# Side-chain replacements in a nanobody against a bacterial protein

The target is a bacterial protein known as large polyvalent protein-associated domain-containing protein.

Target sequence, possibly a single domain: MLTFEKVLEVFGDYLQQDPLYEVITTSHGYTLMAWEPRRNDWYKARYMETPEILMDSLLDTYANFMEDQITDNERDLTEQETDEIKRQCDLLRAKCMSK

Starting nanobody, numbered sequentially along the chain: EVQLVESGGGLVQPGGSLTLSCAASGFTFRVNIMAWYRQAPGKKRELVAGISRSLYIKYMDSVKGRFTISRDNAKNSVYLQMNSLRAEDTAVYYCATIKDPLSSGLFRESDVDLWGQGTLVTVSS

Predicted structure:
């Protein structure tokens, strides 16, 4: 059974690198926070009801992060780059689902 | 400027099949979720299927095994293959996008950024 702790372990290195997203704990559990650099402020907080929701959300933020790193926001991904991001996302998902 | 253009709706007999397509016209930025919603007369609009950028997929229970969602990120397009159609599948089908990756895994209608105009699917004998 997937746990929040497992997800945070798998995504830990990524979360240290991405300045736009943080996962925090509250009295209600885990919350994913999104930063807006143009406002110098947080713009959204989303309660993560299950570890699966957290994993799926972080896979998408990770994919966005990888695209930004690859393209420097100056171009679109190539098909090969798109496939590589998918492969990396699949590996992260598999790590979450392993014992 | 971004527009969603649906196609593929029509009249079909029970047990038949249709493929719905949705393309983002004028799209220059990625979106994280593409989804199909439907609204039957007198009913609330409901999620049919959604697919995230990382290819996480959700289906409503009544369509599992009959409908297949897929996306082509290079073409900014999403598809819904609808098989074994039933009368209760009759509805206007809407393509929808959500840019915010914090909405992944949830597919909440309130998070939708952009709606298509809708395409009618009628399943009638």
């Amino acid at each position: 059974m997937l746990t929040f702790e497992k997800v945070l372990e798998v995504f830990g290195d990524y979360l240290q690198q991405d300045p736009l997203y943080e996962v925090i704990t509250t009295s209600h559990g885990y919350t994913l926070m999104a930063w807006e650099p143009r406002r110098n402020d947080w713009y959204k907080a989303r309660y993560m009801e299950t570890p699966e929701i957290l994993m799926d959300s972080l896979l998408d933020t990770y994919a966005n992060f990888m695209e930004d790193q690859i393209t420097d926001n100056e171009r679109d991904l190539t098909e090969q780059e798109t496939d590589e991001i998918k492969r990396q996302c699949d590996l992260l998902r598999a790590k979450c689902m392993s014992k | 400027e971004v527009q969603l253009v649906e196609s593929g709706g029509g009249l079909v007999q029970p047990g038949g099949s249709l493929t719905l397509s949705c393309a983002a016209s004028g799209f220059t930025f990625r979106v994280n979720i593409m989804a199909w919603y439907r609204q039957a007369p007198g009913k609330k609009r409901e999620l049919v299927a959604g697919i995230s950028r990382s290819l996480y997929i959700k289906y409503m229970d009544s369509v599992k095994g009959r409908f297949t969602i897929s996306r082509d990120n290079a073409k900014n397009s999403v598809y819904l293959q609808m098989n074994s159609l039933r009368a209760e599948d009759t509805a206007v089908y809407y393509c929808a996008t959500i840019k915010d990756p914090l909405s992944s895994g949830l597919f909440r209608e309130s998070d939708v950024d952009l709606w298509g105009q809708g395409t009618l699917v009628t399943v009638s004998s």

All structures and effects on binding described here come from computation, and none has been measured.

## Step 1: G to K at position 105

Replacing G with K at position 105, in the nanobody's CDR3, weakens the modelled interaction. The glycine only grazes target I53, and the lysine variant cannot be placed reliably. A long, charged side chain may be hard to accommodate here, and the starting design is kept.

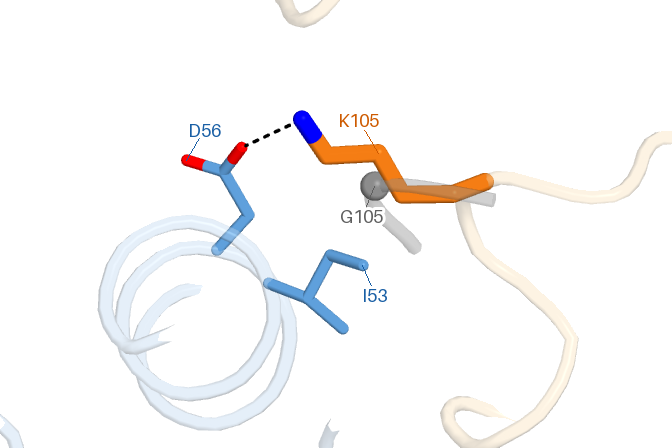
G to K at position 105, with the old residue in gray, the new one in orange, and target I53 and D56 in blue. These views use one predicted model apiece and draw its polar contacts as dashes; the text goes by what most predictions agree on, which may be fewer bonds.

## Step 2: R to N at position 30, D to E at 100, G to L at 105

Together, R to N at position 30, D to E at 100 and G to L at 105 make the modelled interaction weaker. In the starting binder, R30 forms salt bridges with target E67 and D68, and D100 forms one with target K44. Disturbing these pairs could be costly, but the variant's pose is uncertain and no single replacement can be blamed. All three are dropped.

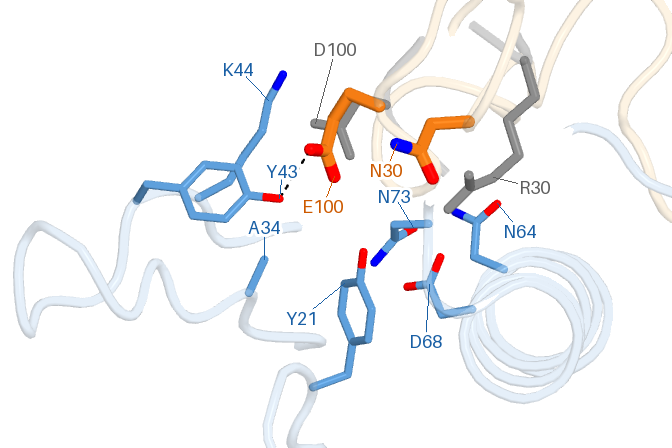
R to N at position 30 and D to E at 100, with target residues including K44, N64 and D68.

## Step 3: R to L at position 30

The modelled interaction gets weaker with R to L at position 30, in CDR1. Besides its salt bridges, the arginine makes a hydrogen bond to target N64. Leucine's side chain can supply neither, a likely explanation, although there is no dependable pose to check. R30 stays.

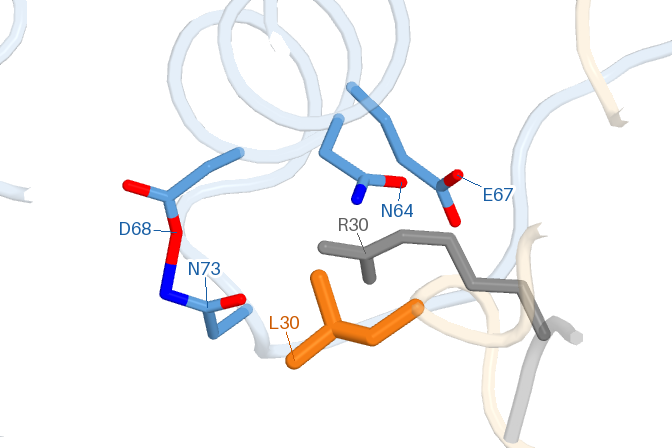
R to L at position 30, near target N64, E67, D68 and N73.

## Step 4: S to L at position 52

S to L at position 52, in CDR2, gives a weaker modelled interaction and is discarded. The serine hydrogen-bonds to target D60. Where the leucine would sit is unclear, but a larger, nonpolar group probably makes a poor neighbour for that carboxylate.

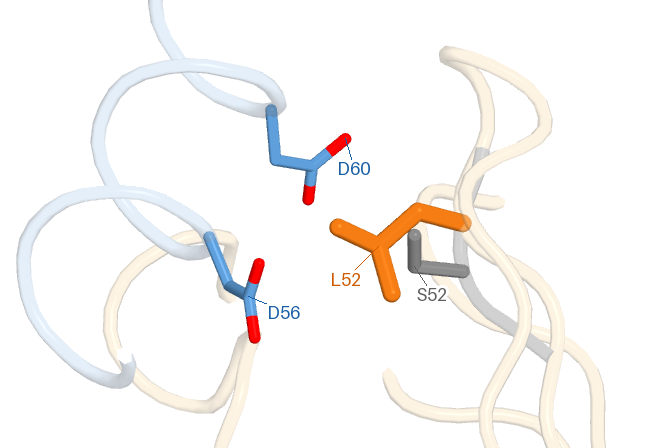
S to L at position 52, beside target D56 and D60.

## Step 5: V to R at position 31

With V to R at position 31, the modelled interaction gets stronger. The valine has no consistent contact with the target, whereas the arginine lies against target N64 and E67 and forms salt bridges with E67 and D68. Another positive charge in CDR1 appears to suit this acidic stretch of helix.

Other binder residues adjust: R30 gives up its packing on target N64 and its bridge to D68, S52 loses its hydrogen bond to target D60, and the backbone of R53 gains one. This variant becomes the best design so far.

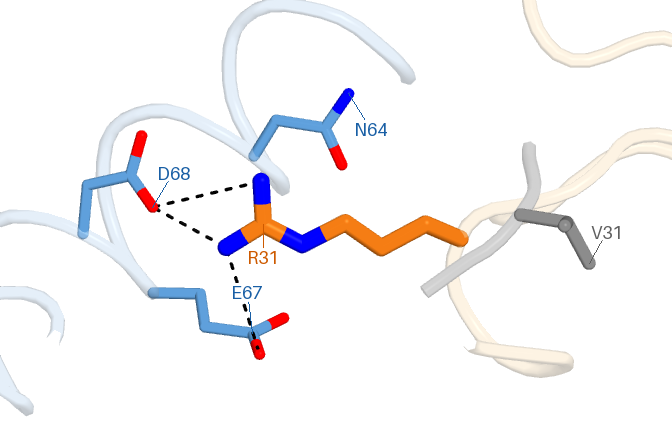
V to R at position 31, with target N64, E67 and D68.

## Step 6: R to F at position 30

R to F at position 30 leaves the modelled interaction much weaker. In the best design so far, binder R30 pairs with target E67 and D76. The uncharged variant yields no trustworthy pose, but the result suggests that R31 has not made its neighbour redundant. Both arginines are retained.

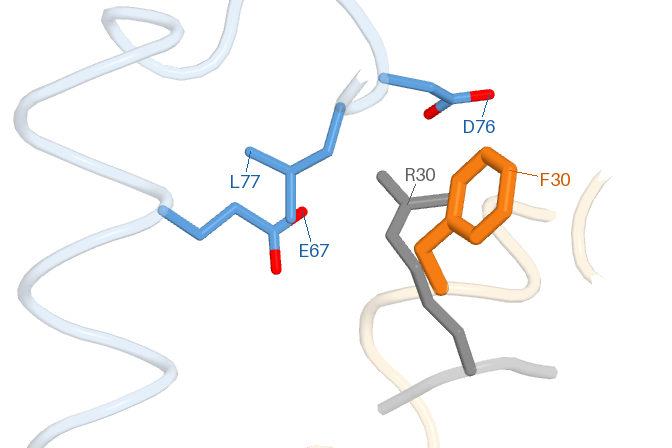
R to F at position 30, near target E67, D76 and L77.

## Step 7: L to V at position 106

The modelled interaction is essentially unchanged by L to V at position 106. Leucine touches target R46 and I53, while the shorter valine reaches only I53. Possibly in compensation, binder R108 now rests against target R46, and binder D111 gains a salt bridge to target K44. With no clear gain, L106 stays.

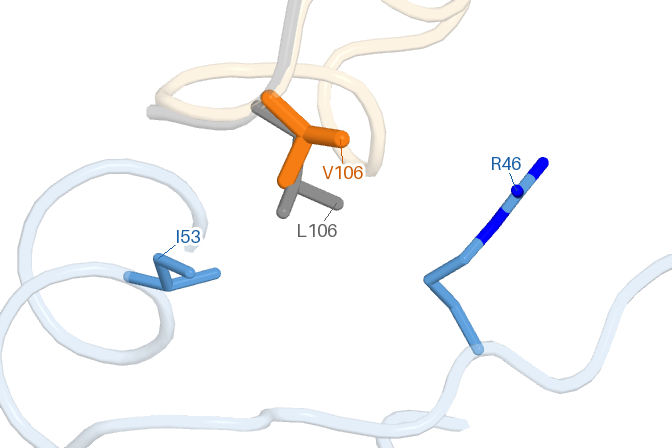
L to V at position 106, with target R46 and I53.

## Step 8: R to A at position 31, L to W at 102, G to K at 105

Combining R to A at position 31, L to W at 102 and G to K at 105 weakens the modelled interaction greatly. Alanine cannot keep the salt bridges of binder R31. Tryptophan adds bulk where binder L102 fits among target Y21, L32, A34, K44 and R46, and the lysine was already unfavourable alone. Any of these could contribute, and the new contacts cannot be established. None is carried forward.

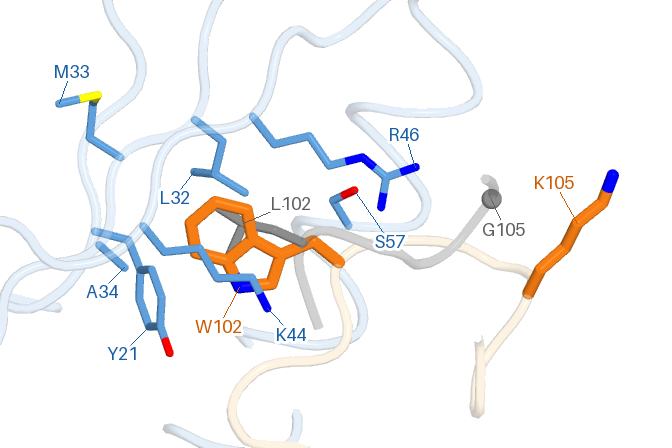
L to W at position 102 and G to K at 105, with target residues including Y21, L32, A34 and S57.

## Step 9: L to D at position 102

After L to D at position 102, the modelled interaction is far weaker. The leucine lies on the target's strands, where Y21, L32, A34 and the hydrocarbon stems of K44 and R46 offer a largely nonpolar surface. No reliable pose emerges for aspartate, but burying a charge there would probably be costly despite the nearby basic groups. L102 is kept.

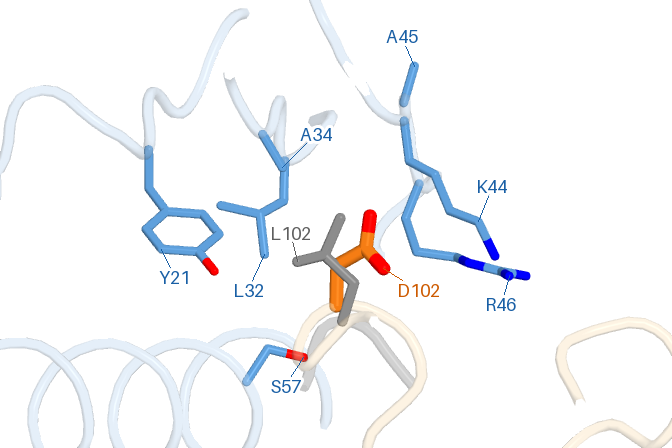
L to D at position 102, among target Y21, L32, A34, K44 and R46.

## Step 10: R to K at position 31

Exchanging R for K at position 31 weakens the modelled interaction. Lysine keeps the salt bridge to target D68 and adds a hydrogen bond to N73, but loses the bridge to E67 and the packing against N64 and E67. New contacts from binder S52 and S104 to target D60 do not make up the difference. Arginine's broad, flat tip seems to matter beyond its charge, and R31 remains.

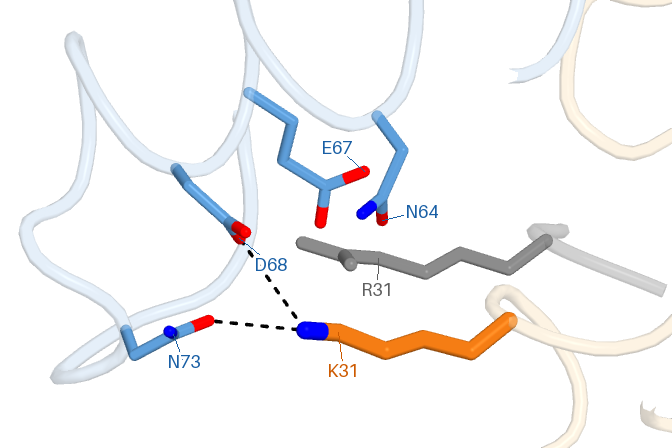
R to K at position 31, with target N64, E67, D68 and N73.

## Step 11: L to M at position 106

L to M at position 106 leaves the modelled interaction about the same and is not adopted. Like valine, methionine keeps the contact with target I53 and loses the one with R46. This position appears to accept nonpolar side chains of several shapes.

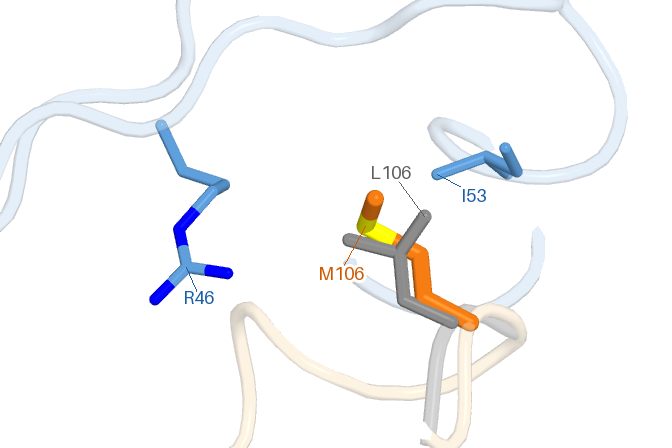
L to M at position 106, beside target R46 and I53.

## Step 12: S to A at position 104

The modelled interaction holds steady with S to A at position 104. Alanine trades serine's hydrogen bond to target D60 for packing against the same residue, while keeping the contact with target D56 and the backbone hydrogen bond to S57. The hydroxyl looks dispensable, but the best design so far is left as it is.

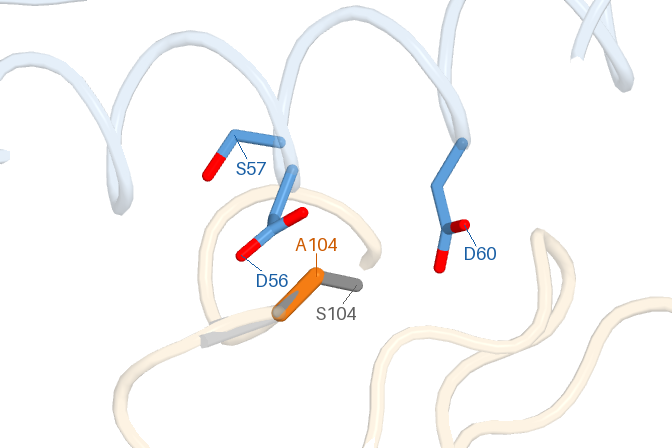
S to A at position 104, with target D56, S57 and D60.

## Step 13: D to W at position 111

D to W at position 111 results in a weaker modelled interaction. The aspartate forms a salt bridge with target R46, which tryptophan cannot reproduce. That loss is a plausible cause, though the variant's placement is too uncertain to confirm it. D111 stays.

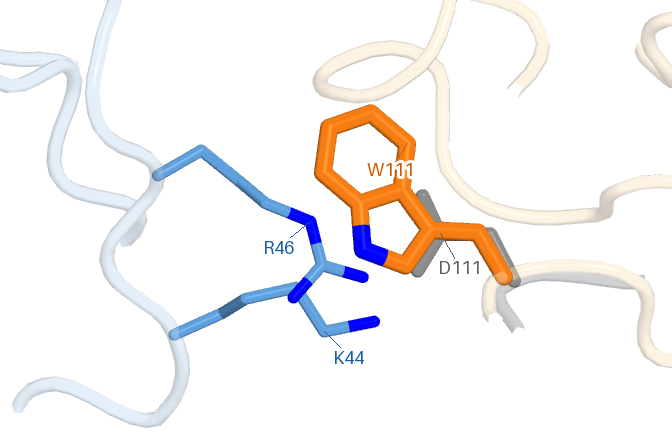
D to W at position 111, near target K44 and R46.

## Step 14: S to Q at position 52, R to Y at 53, S to Y at 104

With S to Q at position 52, R to Y at 53 and S to Y at 104, the modelled interaction becomes much weaker. Binder R53 had engaged target D60, A63 and N64 and formed a salt bridge with E67, while both serines sat near target D60. Lost charge and crowding could each play a part, but without a credible pose or single-replacement comparisons they cannot be separated. The set is discarded.

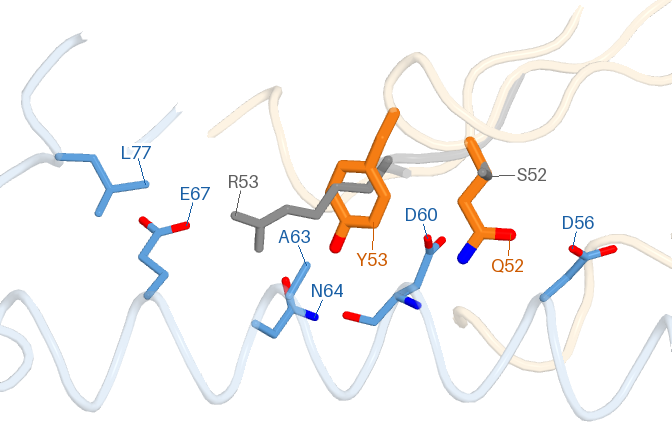
R to Y at position 53 and S to Q at 52, laid onto the earlier design's pose, with target residues including D60, A63, N64 and E67.

## Step 15: L to Y at position 102

Changing L to Y at position 102 makes the modelled interaction weaker. Tyrosine touches the same target residues as leucine and even adds a hydrogen bond to the backbone of target A34. However, binder D100 stops packing against target K44, and binder S104 loses its backbone hydrogen bond to target S57. The ring may fit only at the expense of the surrounding loop, and leucine is retained.

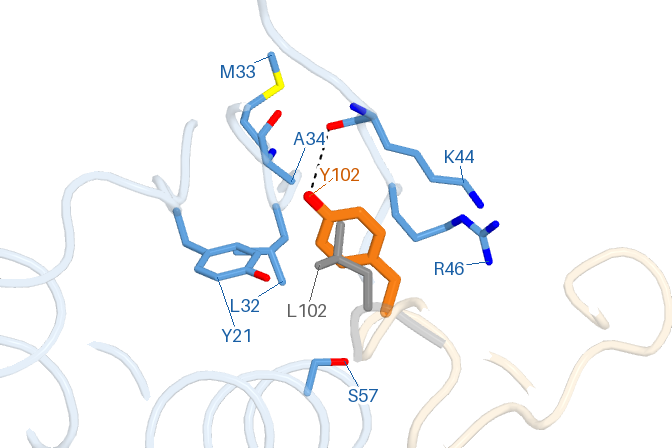
L to Y at position 102, with target Y21, L32, A34, K44, R46 and S57.

## Step 16: Y to S at position 56

Y to S at position 56, in CDR2, makes the modelled interaction much stronger. The tyrosine simply rests against target D56. Serine keeps that contact and hydrogen-bonds to both D56 and R93 of the target, suggesting that the shorter side chain holds its hydroxyl where these charged groups can use it.

Binder S52 also regains its hydrogen bond to target D60, while binder L102 loses touch with target A34. The variant, carrying R31 and S56, is now the best design so far.

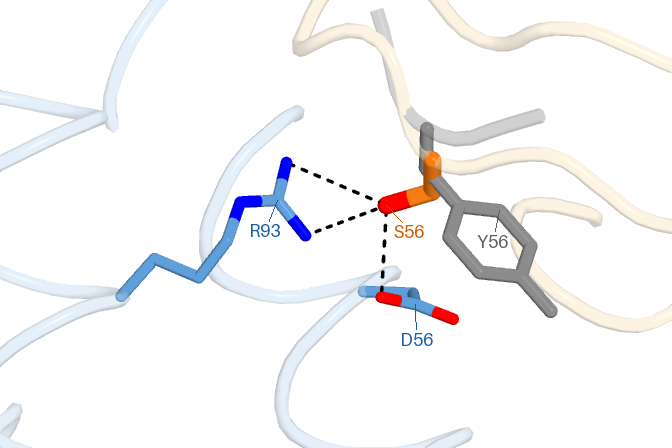
Y to S at position 56, with target D56 and R93.

## Step 17: S to Y at position 52

The modelled interaction weakens sharply with S to Y at position 52. The serine's hydrogen bond to target D60 is removed, and the tyrosine's position cannot be predicted with confidence. Since leucine also fared poorly here, limited room is a reasonable inference. S52 is kept.

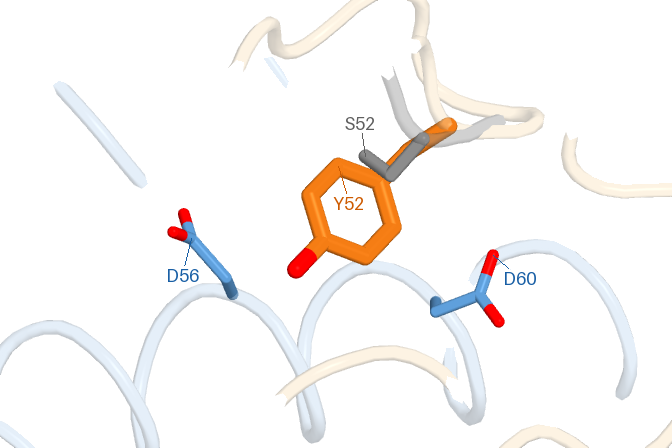
S to Y at position 52, near target D56 and D60.

## Step 18: G to L at position 105

On its own, G to L at position 105 weakens the modelled interaction. Leucine packs against target I53 and D56, which glycine hardly reaches, but binder P101 loses its packing on target D60 and binder S104 loses its hydrogen bond to it. As may also be true of lysine, a large side chain here seems to unsettle the rest of CDR3. Glycine stays.

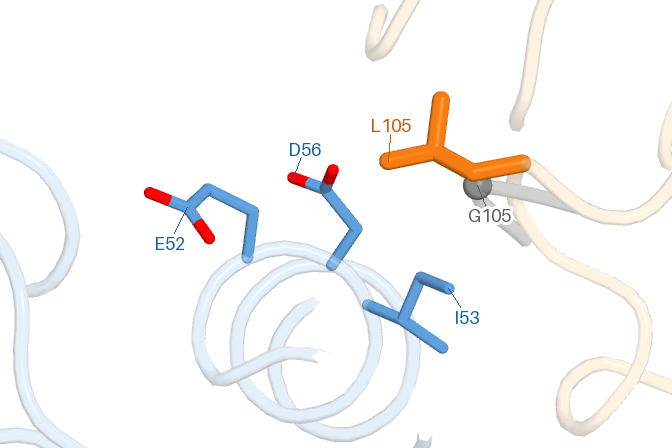
G to L at position 105, with target E52, I53 and D56.

## Step 19: S to A at position 104, F to I at 107, S to E at 110

Made together, S to A at position 104, F to I at 107 and S to E at 110 strengthen the modelled interaction, and all three are kept. Alanine packs against target D60, replacing serine's hydrogen bond to D60 and contact with D56. Positions 107 and 110 have no lasting target contact before or after.

Elsewhere, binder K58 gains a salt bridge to target D56, and binder D100 gains a hydrogen bond and packing with target Y43, while binder L106 leaves target R46. The benefit may be indirect, through the shape of CDR3. Alanine alone was neutral in an earlier design, and the contacts do not show which replacement is responsible.

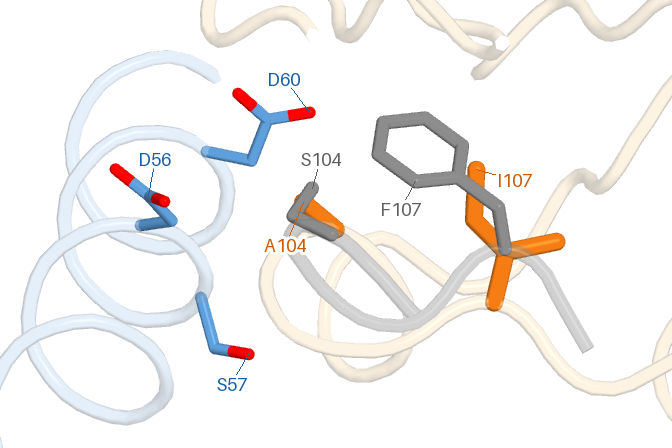
S to A at position 104 and F to I at 107, with target D56, S57 and D60.

## The resulting design

The best design overall carries V to R at position 31, Y to S at 56, S to A at 104, F to I at 107 and S to E at 110. Its modelled interaction is much stronger than that of the starting nanobody, and its interface is predicted with confidence.

Final sequence: EVQLVESGGGLVQPGGSLTLSCAASGFTFRRNIMAWYRQAPGKKRELVAGISRSLSIKYMDSVKGRFTISRDNAKNSVYLQMNSLRAEDTAVYYCATIKDPLSAGLIREEDVDLWGQGTLVTVSS

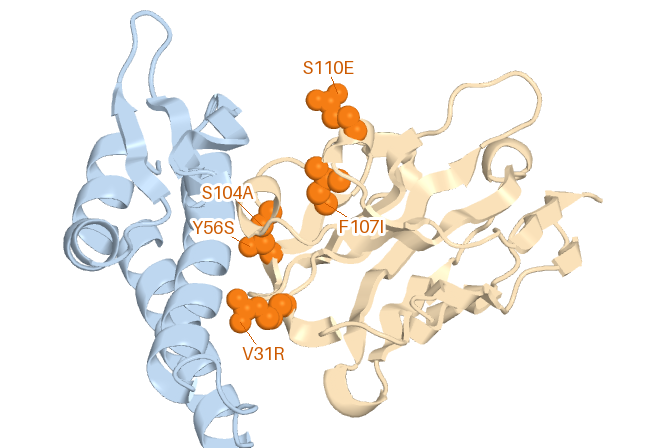
The whole final complex, with the target in pale blue, the binder in pale orange and the side chains that differ from the start as orange spheres.

## What this target wants from a binder

The predictions favor arginines facing the target's acidic patch of E67, D68 and D76. Binder R30, R31 and R53 all form salt bridges there. Uncharged replacements at position 30 weaken the modelled interaction, and even lysine falls short at 31.

Around target D56, D60 and R93, the models prefer small side chains. Serines at binder positions 52, 54 and 56 supply hydrogen bonds, supported by a salt bridge from K58. Position 104 takes serine or alanine, and glycine does best among the residues tried at 105.

On the target's strands, the predictions favor leucine at binder position 102, with aspartates at 100 and 111 pairing with target K44 and R46. Binder position 106 is more forgiving, accepting leucine, valine or methionine against target I53.

The replacements they disfavor are bulky residues at binder positions 52, 56 and 105, an acid or a large ring at 102, and tryptophan in place of the aspartate at 111. Extra contacts at one position may not improve predicted binding when its neighbours lose theirs.